Lecture notes: refining a small protein binder one trial at a time

The target is an SRPBCC domain-containing protein from the bacterium Larkinella knui, and the chain shown may be only one domain of it.

Target sequence: MTPSDFTTTLLVDQSPDEVFNTINDVDRWWTENLHGTSHQLNDEFTVHFPGIHESTQKVVTLIPGQKIEWLVTESDLTRFQERQEWTGTTIQFDITSKGDKTELRFTHVGLVPDVQCYTSCTQGWTHFINGSLLHLFTTGKGNPGKSVAKSKTAMD

The binder is a 92-residue miniprotein with helices followed by three strands.

Starting design: DEALEDFLEELREDDRLQQEFFAELEKDDEDFEELVDIQIGLEATEVGSSEEGVTYEVYISFIAYYRDADGNIQFNIYLDSFEVTFRRRRRR

Structure prediction before any mutation:
Amino acid sequence: MTPSDFTTTLLVDQSPDEVFNTINDVDRWWTENLHGTSHQLNDEFTVHFPGIHESTQKVVTLIPGQKIEWLVTESDLTRFQERQEWTGTTIQFDITSKGDKTELRFTHVGLVPDVQCYTSCTQGWTHFINGSLLHLFTTGKGNPGKSVAKSKTAMD
Amino acid sequence: DEALEDFLEELREDDRLQQEFFAELEKDDEDFEELVDIQIGLEATEVGSSEEGVTYEVYISFIAYYRDADGNIQFNIYLDSFEVTFRRRRRR
């Protein structure tokens, strides 16, 4: 028996189309330090948390109001020895009507208890999916990784 | 190269830098109760080199783990960058 892939579920008031469109605005809930786009099939985007995490996602499934899948094509989890553990994994969003609400099921296929980053990575996803993205759905404000006012340090 | 590594280690321990990020956390979450932990990620990229010195762009990830009013552990991630130049000694 293989360990279970990480999964978590949200139930929200937004329509399936609204959920779908909001997920694709990745910089509003995951990180502002994002390069590329995620709005079309085969789009690629890279998220970057310097010194912590870098990964590149390719959109491999994009079914409006129903499903989004990202293939992780490159990764560097710089605090771990197994730095490329996300590479080749798949991030999935499954969107389903449930009565007057919408269910979003998030699954990271390949993120299983045996991977080195499991505890840290699932804690991160819990923050970004169950915290930031949920807040974005309910209040219009997410909590992505965000830039602050620049600090300058000079050395003589 | 050695100067850069020493600088990054000092930056990781820099109370003033950490206080600036804590101030951002307090502005962002009024329910903040208790700081539990921090993580600091640092990267540096050489952006210039001359006989006068080497310039790096230093990138920072600052993760603040905190307990909110409901007792739940939350975190915020703050990103910043700046340039630093390490000057070379003159040669005779």

In the starting pose, the binder's third strand ran beside the target loop around Lys146 and Val148, with backbone hydrogen bonds from Ile77 and Leu79. Its Phe75 reached the target helix at His127 and Phe128. Strands one and two covered the target's His48 to Ile52 stretch, where binder Glu43 bonded to His48 and to the backbone of Gly51. From the second helix, binder Asp28 formed a salt bridge with target Lys146.

Every structure and every outcome below was computed with a structure prediction model, by comparing its scores for the interface; nothing was measured. Each trial edited the best design so far.

Trial 1 tested L79I, in the middle of the third strand. Grafting it onto the best design so far was predicted to loosen the grip on the target by a large margin, so it was not kept. Leu79 had packed on target Asn33 and Lys146 and shared backbone hydrogen bonds with Lys146 and Val148. The model could not place the variant with confidence, so its new contacts are unknown. Isoleucine is as greasy as leucine and the same size, so the old contacts do not explain the fall.

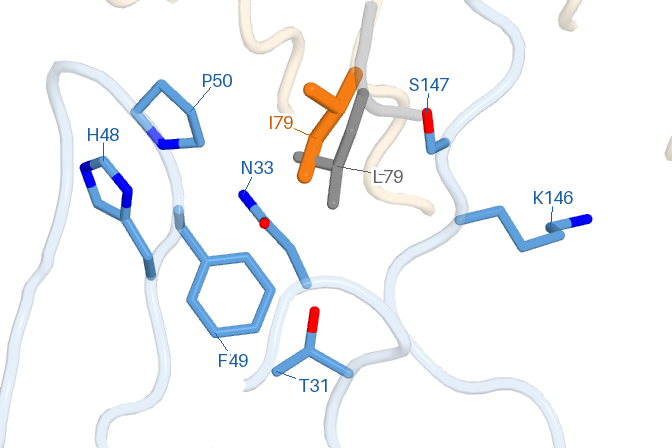
Close-up of L79I, with the old side chain in gray, the new one in orange and target residues including Asn33, Pro50 and Lys146 in blue. In every panel, a dashed line is a polar contact in that particular model; the text follows the consensus of the predictions, so the two can differ.

Trial 2 combined R12Y, G41F and I63M. The mutant was predicted to bind the target less avidly than the best design so far, and it was dropped. Residue 12 touched nothing before or after, and Met63 kept Ile63's packing on target Ile52. Phe41 gained contact with Gly51, Ile52 and Arg79, where Gly41 had only grazed the loop. Elsewhere, binder Asp28 lost its salt bridge with Lys146, Ser61 shifted from Pro50 to Ile52, and Phe75 left Gly124. Perhaps the bulky new ring disturbed its surroundings, though the three edits cannot be separated.

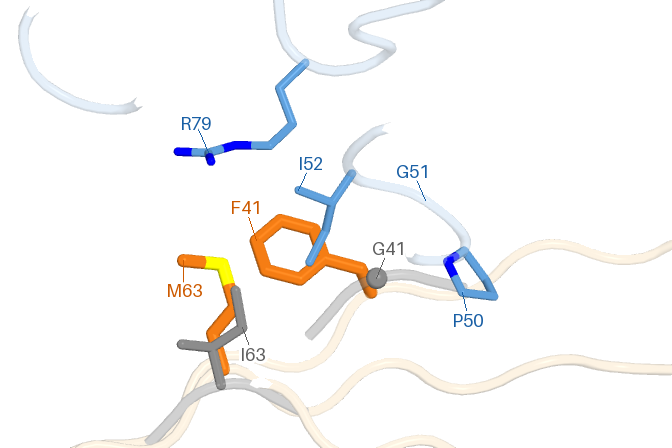
Close-up of G41F and I63M, with target residues Pro50, Gly51, Ile52 and Arg79.

Trial 3 paired L79K with E83D, both on the third strand. Against the best design so far, the variant lost heavily on predicted affinity and was set aside. Position 79 sits against target Lys146, while Glu83 had only brushed Thr153. No reliable pose came back. A likely reason is charge: a lysine at 79 would place a second positive group near Lys146 and give up a greasy side chain.

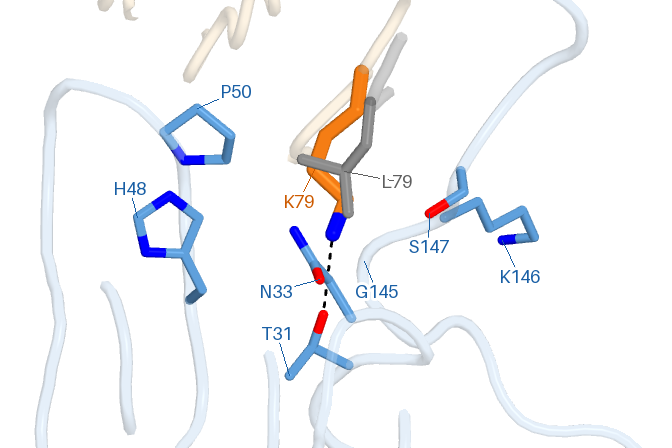
Close-up of L79K, with target residues including Asn33, Pro50 and Lys146.

Trial 4 joined F7Q, Y78A and L79I. Predicted affinity for the target, with the best design so far as reference, decreased greatly, and none of the edits was carried forward. Phe7, on the first helix, had packed on target Met155; Tyr78 had packed on Lys146 and Val148; Leu79 had the contacts described above. The pose was again uncertain. Two of the edits removed large aromatic side chains from the interface, which probably cost packing, but no single edit can be blamed.

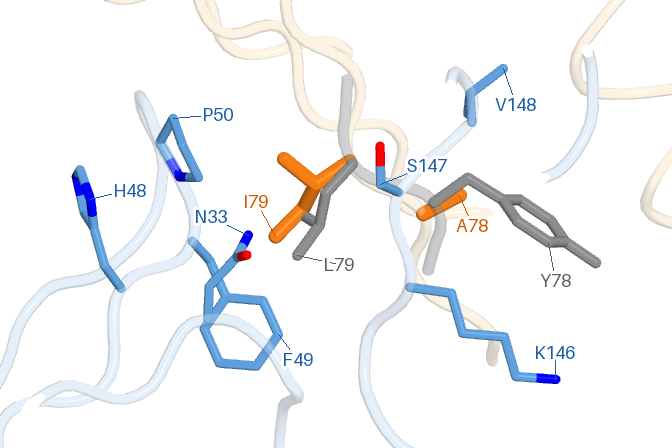
Close-up of L79I and Y78A, with target residues including Asn33, Lys146 and Val148.

Trial 5 joined D28E, on the second helix, with G41N, on the first strand. With the best design so far as the baseline, the pair was predicted to lower affinity for the target by a large margin, and it was rejected. Asp28 had held its salt bridge with Lys146, and Gly41 had lain lightly against Pro50, Gly51 and Ile52. Glutamate keeps the negative charge, so charge alone does not account for the loss. Without a trustworthy pose, the cause stays open.

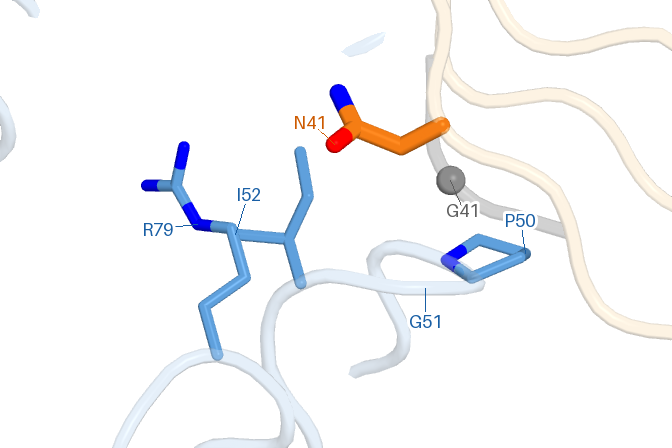
Close-up of G41N, with target residues Pro50, Gly51, Ile52 and Arg79.

Trial 6 tested E43H alone, on the first strand. The predicted affinity change was a large decline from the best design so far, which stayed as it was. Glu43 had hydrogen bonded to target His48 and to the backbone of Gly51 while packing on Pro50 and Gly51. The variant's own pose was not dependable. Histidine lacks glutamate's negative charge, and that probably made it a poorer partner for His48.

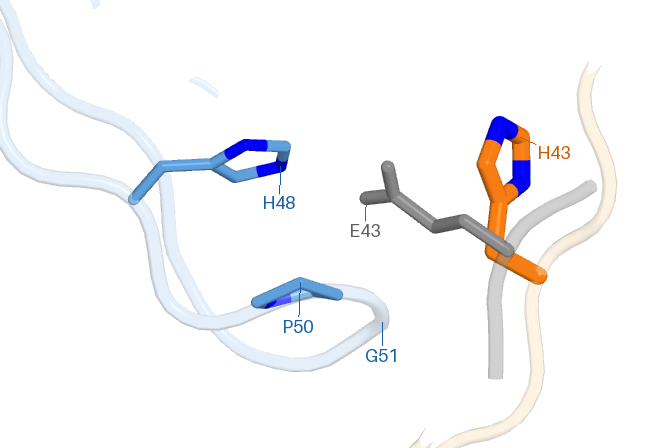
Close-up of E43H, laid onto the earlier design's pose, with target residues His48, Pro50 and Gly51.

Trial 7 combined Y59E, I77V and L79I. Grafting all three onto the best design so far was predicted to improve its grip on the target, and the result became the new best. Glu59 still packed on target Pro50. Val77 kept Phe49, Gly145 and the backbone pairing with Lys146, but released Phe128. Ile79 kept Asn33 and both backbone partners, trading its packing on Lys146 for Pro50. Asp28's salt bridge with Lys146 disappeared. L79I had fared badly alone, so its effect seems to depend on its company; the contacts do not show which edit helped.

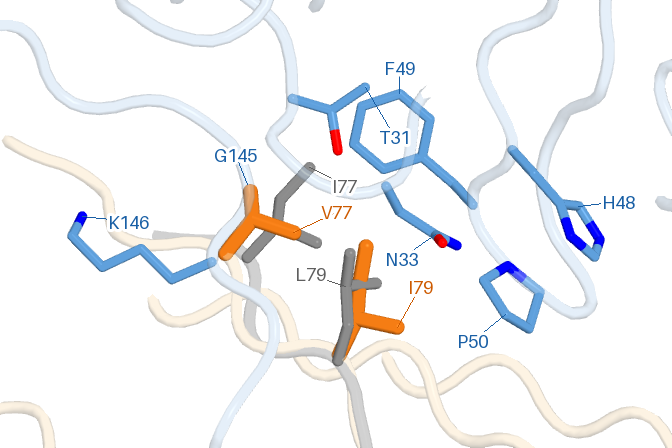
Close-up of L79I and I77V, with target residues including Phe49, Pro50, Gly145 and Lys146.

Trial 8 tested F75M, on the third strand facing the target helix. The mutant was predicted to bind the target more avidly than the best design so far, and it took over that place. Phe75 had packed on target His127 and Phe128. Met75 kept both and added a hydrogen bond from its backbone to Asn143. Methionine is flexible and nonpolar, which may let it cover the two rings while the strand settles closer to Asn143.

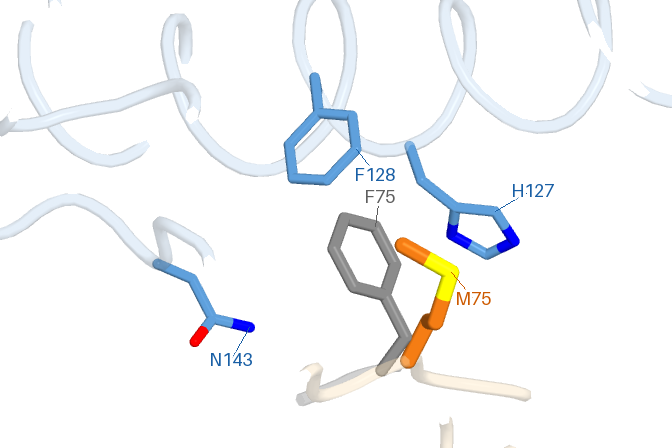
Close-up of F75M, with target residues His127, Phe128 and Asn143.

Trial 9 paired D28Y with E83H. Against the best design so far, the variant lost heavily on predicted affinity and went no further. Asp28 now only grazed Lys146, and Tyr28 touched nothing steadily. Residue 83 moved from light contact with Lys152 and Thr153 to light contact with Thr153 and Ala154. Both edits removed a negative charge near a target lysine, which may have hurt, but such small contact changes hardly explain so large a fall.

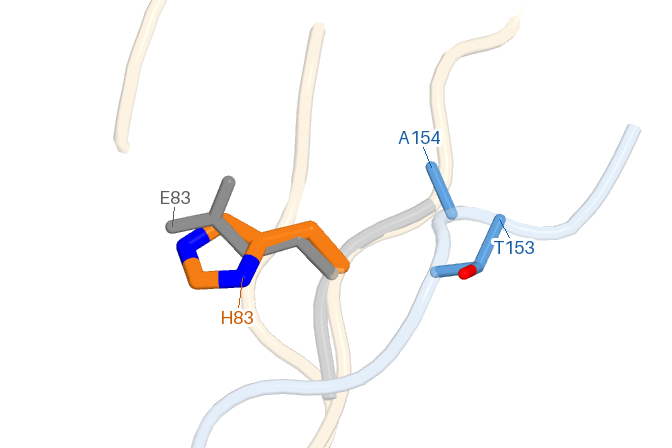
Close-up of E83H, with target residues Thr153 and Ala154.

Trial 10 joined M75L and F82M. Predicted affinity for the target, with the best design so far as reference, decreased greatly, so Met75 and Phe82 stayed. Leu75 lost Phe128, and its backbone bonded to His127 instead of Asn143. Met82 stayed in light contact, near Ser151 and Thr153, and binder Thr85 gained a backbone pairing with Met155. Leucine's shorter side chain may reach Phe128 less well, although F82M could share the blame.

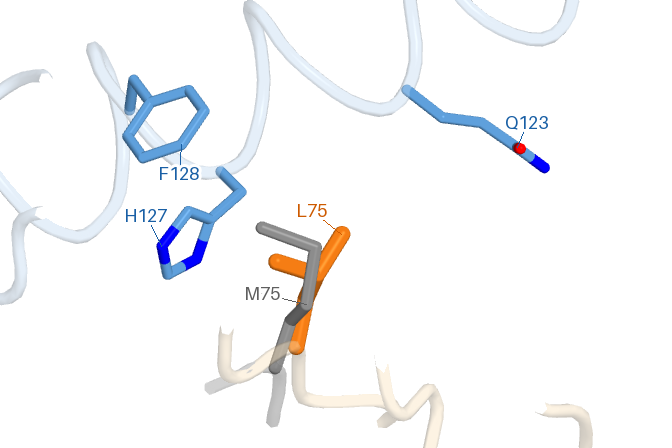
Close-up of M75L, with target residues Gln123, His127 and Phe128.

Trial 11 paired F21Y with E24D, both on the second helix. With the best design so far as the baseline, the pair was predicted to raise affinity for the target, and both edits were carried forward. Tyr21 packed on Val148, which Phe21 had only grazed, while Asp24 eased away from it. Nearby, Ile79 gained Phe49, and Asp80's side chain gained hydrogen bonds to Ser151, including its backbone. Asn76 lost its bond to Asn143. The added polar contacts at Ser151 may outweigh that loss, but the edits' shares are unknown.

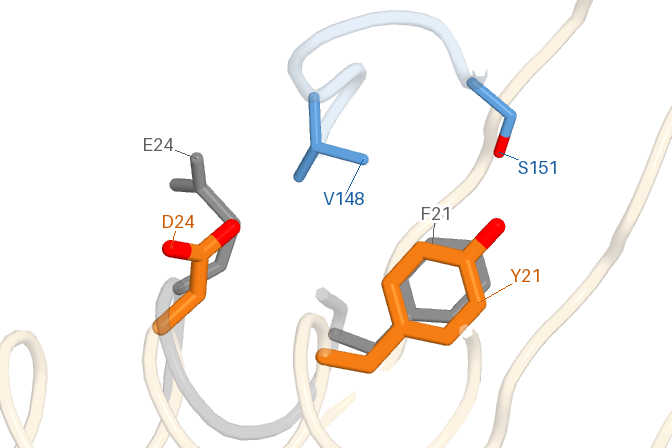
Close-up of F21Y and E24D, with target residues Val148 and Ser151.

Trial 12 tested D29F, in a loop. The predicted affinity showed no real departure from the best design so far, and the edit was not adopted. Asp29 had no steady contact, whereas Phe29 packed on target Asn143. A greasy ring against a polar side chain probably gains little.

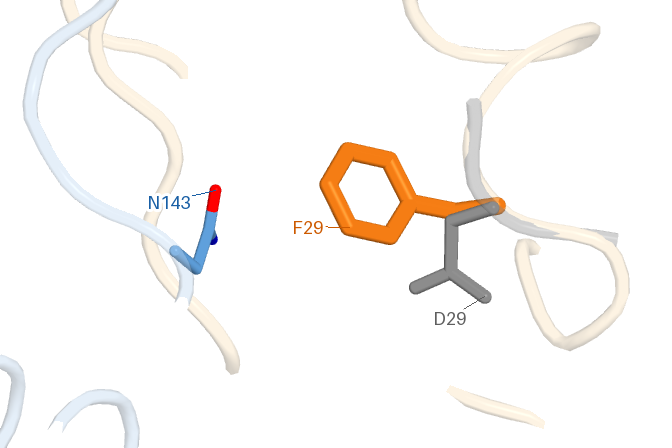
Close-up of D29F, with target residue Asn143.

Trial 13 tested E43L. Grafting it onto the best design so far was predicted to loosen the grip on the target by a large margin, so Glu43 remained. The hydrogen bonds to His48 and to the Gly51 backbone vanished, leaving Leu43 lightly against Pro50 and Gly51. Asn76 regained its bond to Asn143, evidently without making up the difference. Leucine's side chain cannot hydrogen bond, which is the likely reason for the loss.

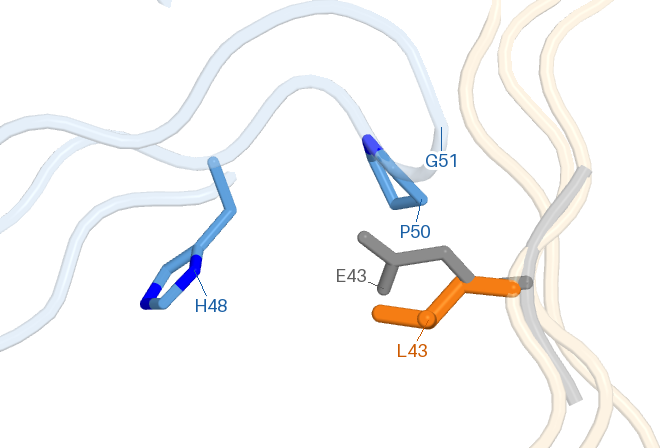
Close-up of E43L, with target residues His48, Pro50 and Gly51.

Trial 14 tested I60M, on the second strand. The mutant was predicted to bind the target about as well as the best design so far, which was left unchanged. Both side chains only skimmed Pro50. One nonpolar residue replaced another at a light contact, so a small effect is unsurprising.

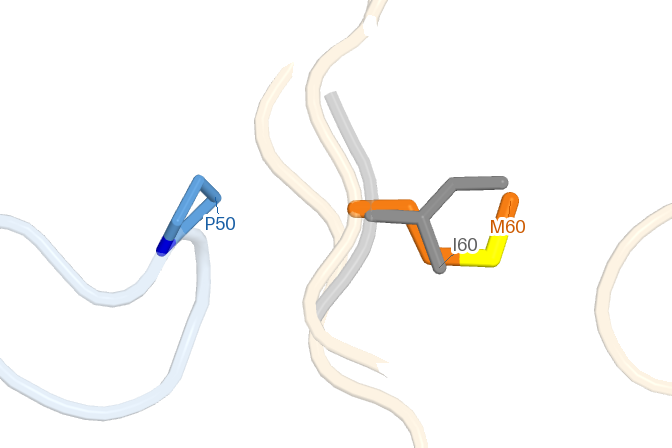
Close-up of I60M, with target residue Pro50.

Trial 15 combined A3R, Q39E and S61A. Against the best design so far, the variant roughly tied on predicted affinity and was not taken up. Arg3 touched nothing. Glu39 formed a salt bridge with target Arg79 and packed on Ile52. Ala61 lost serine's hydrogen bond to the Pro50 backbone but packed on Phe49, Pro50 and Ile52. Asn76 also regained Asn143. The new charge pairing may have offset the lost hydrogen bond, though the trial cannot isolate either.

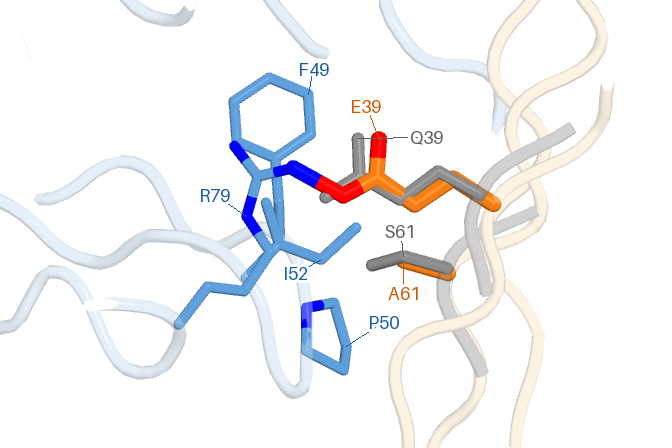
Close-up of S61A and Q39E, with target residues Phe49, Pro50, Ile52 and Arg79.

Trial 16 tested D6R, on the first helix. Predicted affinity for the target, with the best design so far as reference, was about maintained, and the edit was not kept. Neither side chain had a steady target contact, so even a reversal of charge had little to act on.

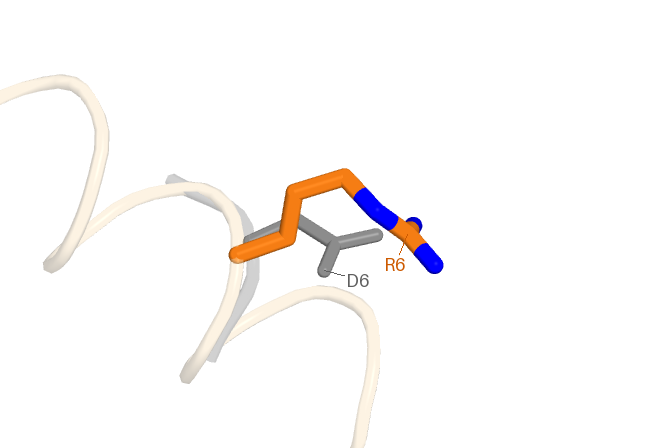
Close-up of D6R, with no target residue close enough to be drawn.

Trial 17 tested D1N, at the start of the chain. With the best design so far as the baseline, it was predicted to keep affinity about level, and Asp1 was retained. Neither residue met the target, which fits the flat result.

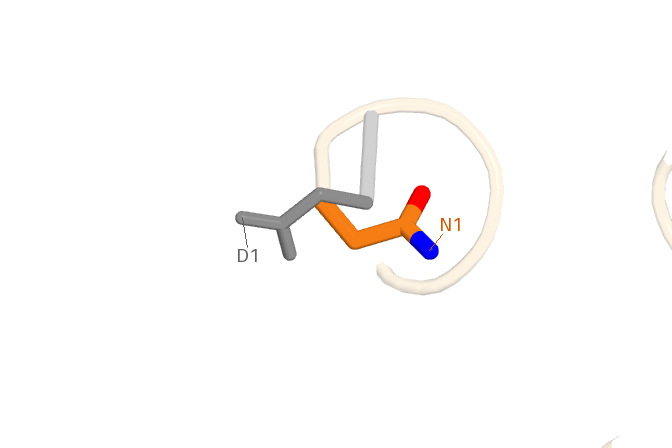
Close-up of D1N, with no target residue close enough to be drawn.

The overall best was therefore the design from trial 11, carrying F21Y, E24D, Y59E, F75M, I77V and L79I. It was predicted to bind far better than the starting design.

Final design: DEALEDFLEELREDDRLQQEYFADLEKDDEDFEELVDIQIGLEATEVGSSEEGVTYEVEISFIAYYRDADGNIQMNVYIDSFEVTFRRRRRR

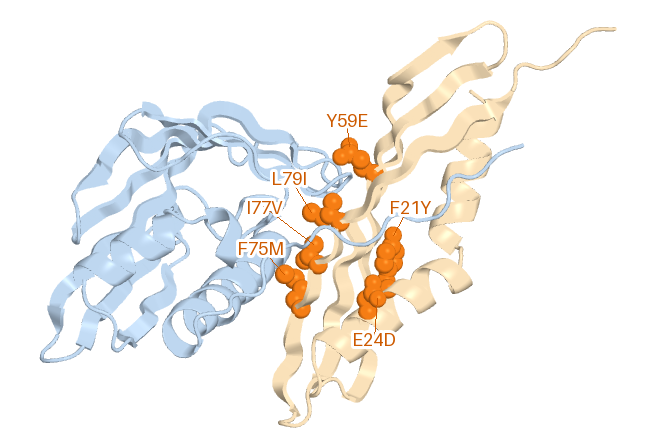
The whole final complex, with the target in pale blue, the binder in pale orange and the side chains that differ from the start as orange spheres.

What does this target want from a binder? The predictions favor an acid at position 43, bonded to His48 and the Gly51 backbone; histidine and leucine each failed there alone. At 75 they favor methionine over phenylalanine against His127 and Phe128, while leucine lost alongside F82M. Along the Lys146 to Val148 loop, they favor a third strand with nonpolar side chains at 77 and 79. Isoleucine at 79 helped only together with Y59E and I77V, and lysine there, tested with E83D, is best avoided. Tyr21 on Val148 and Asp80 on Ser151 complete the final interface, though F21Y was tested only with E24D. Larger residues at Gly41 appeared only in losing combinations, so caution is sensible there. Edits at positions 1 and 6, away from the target, changed little.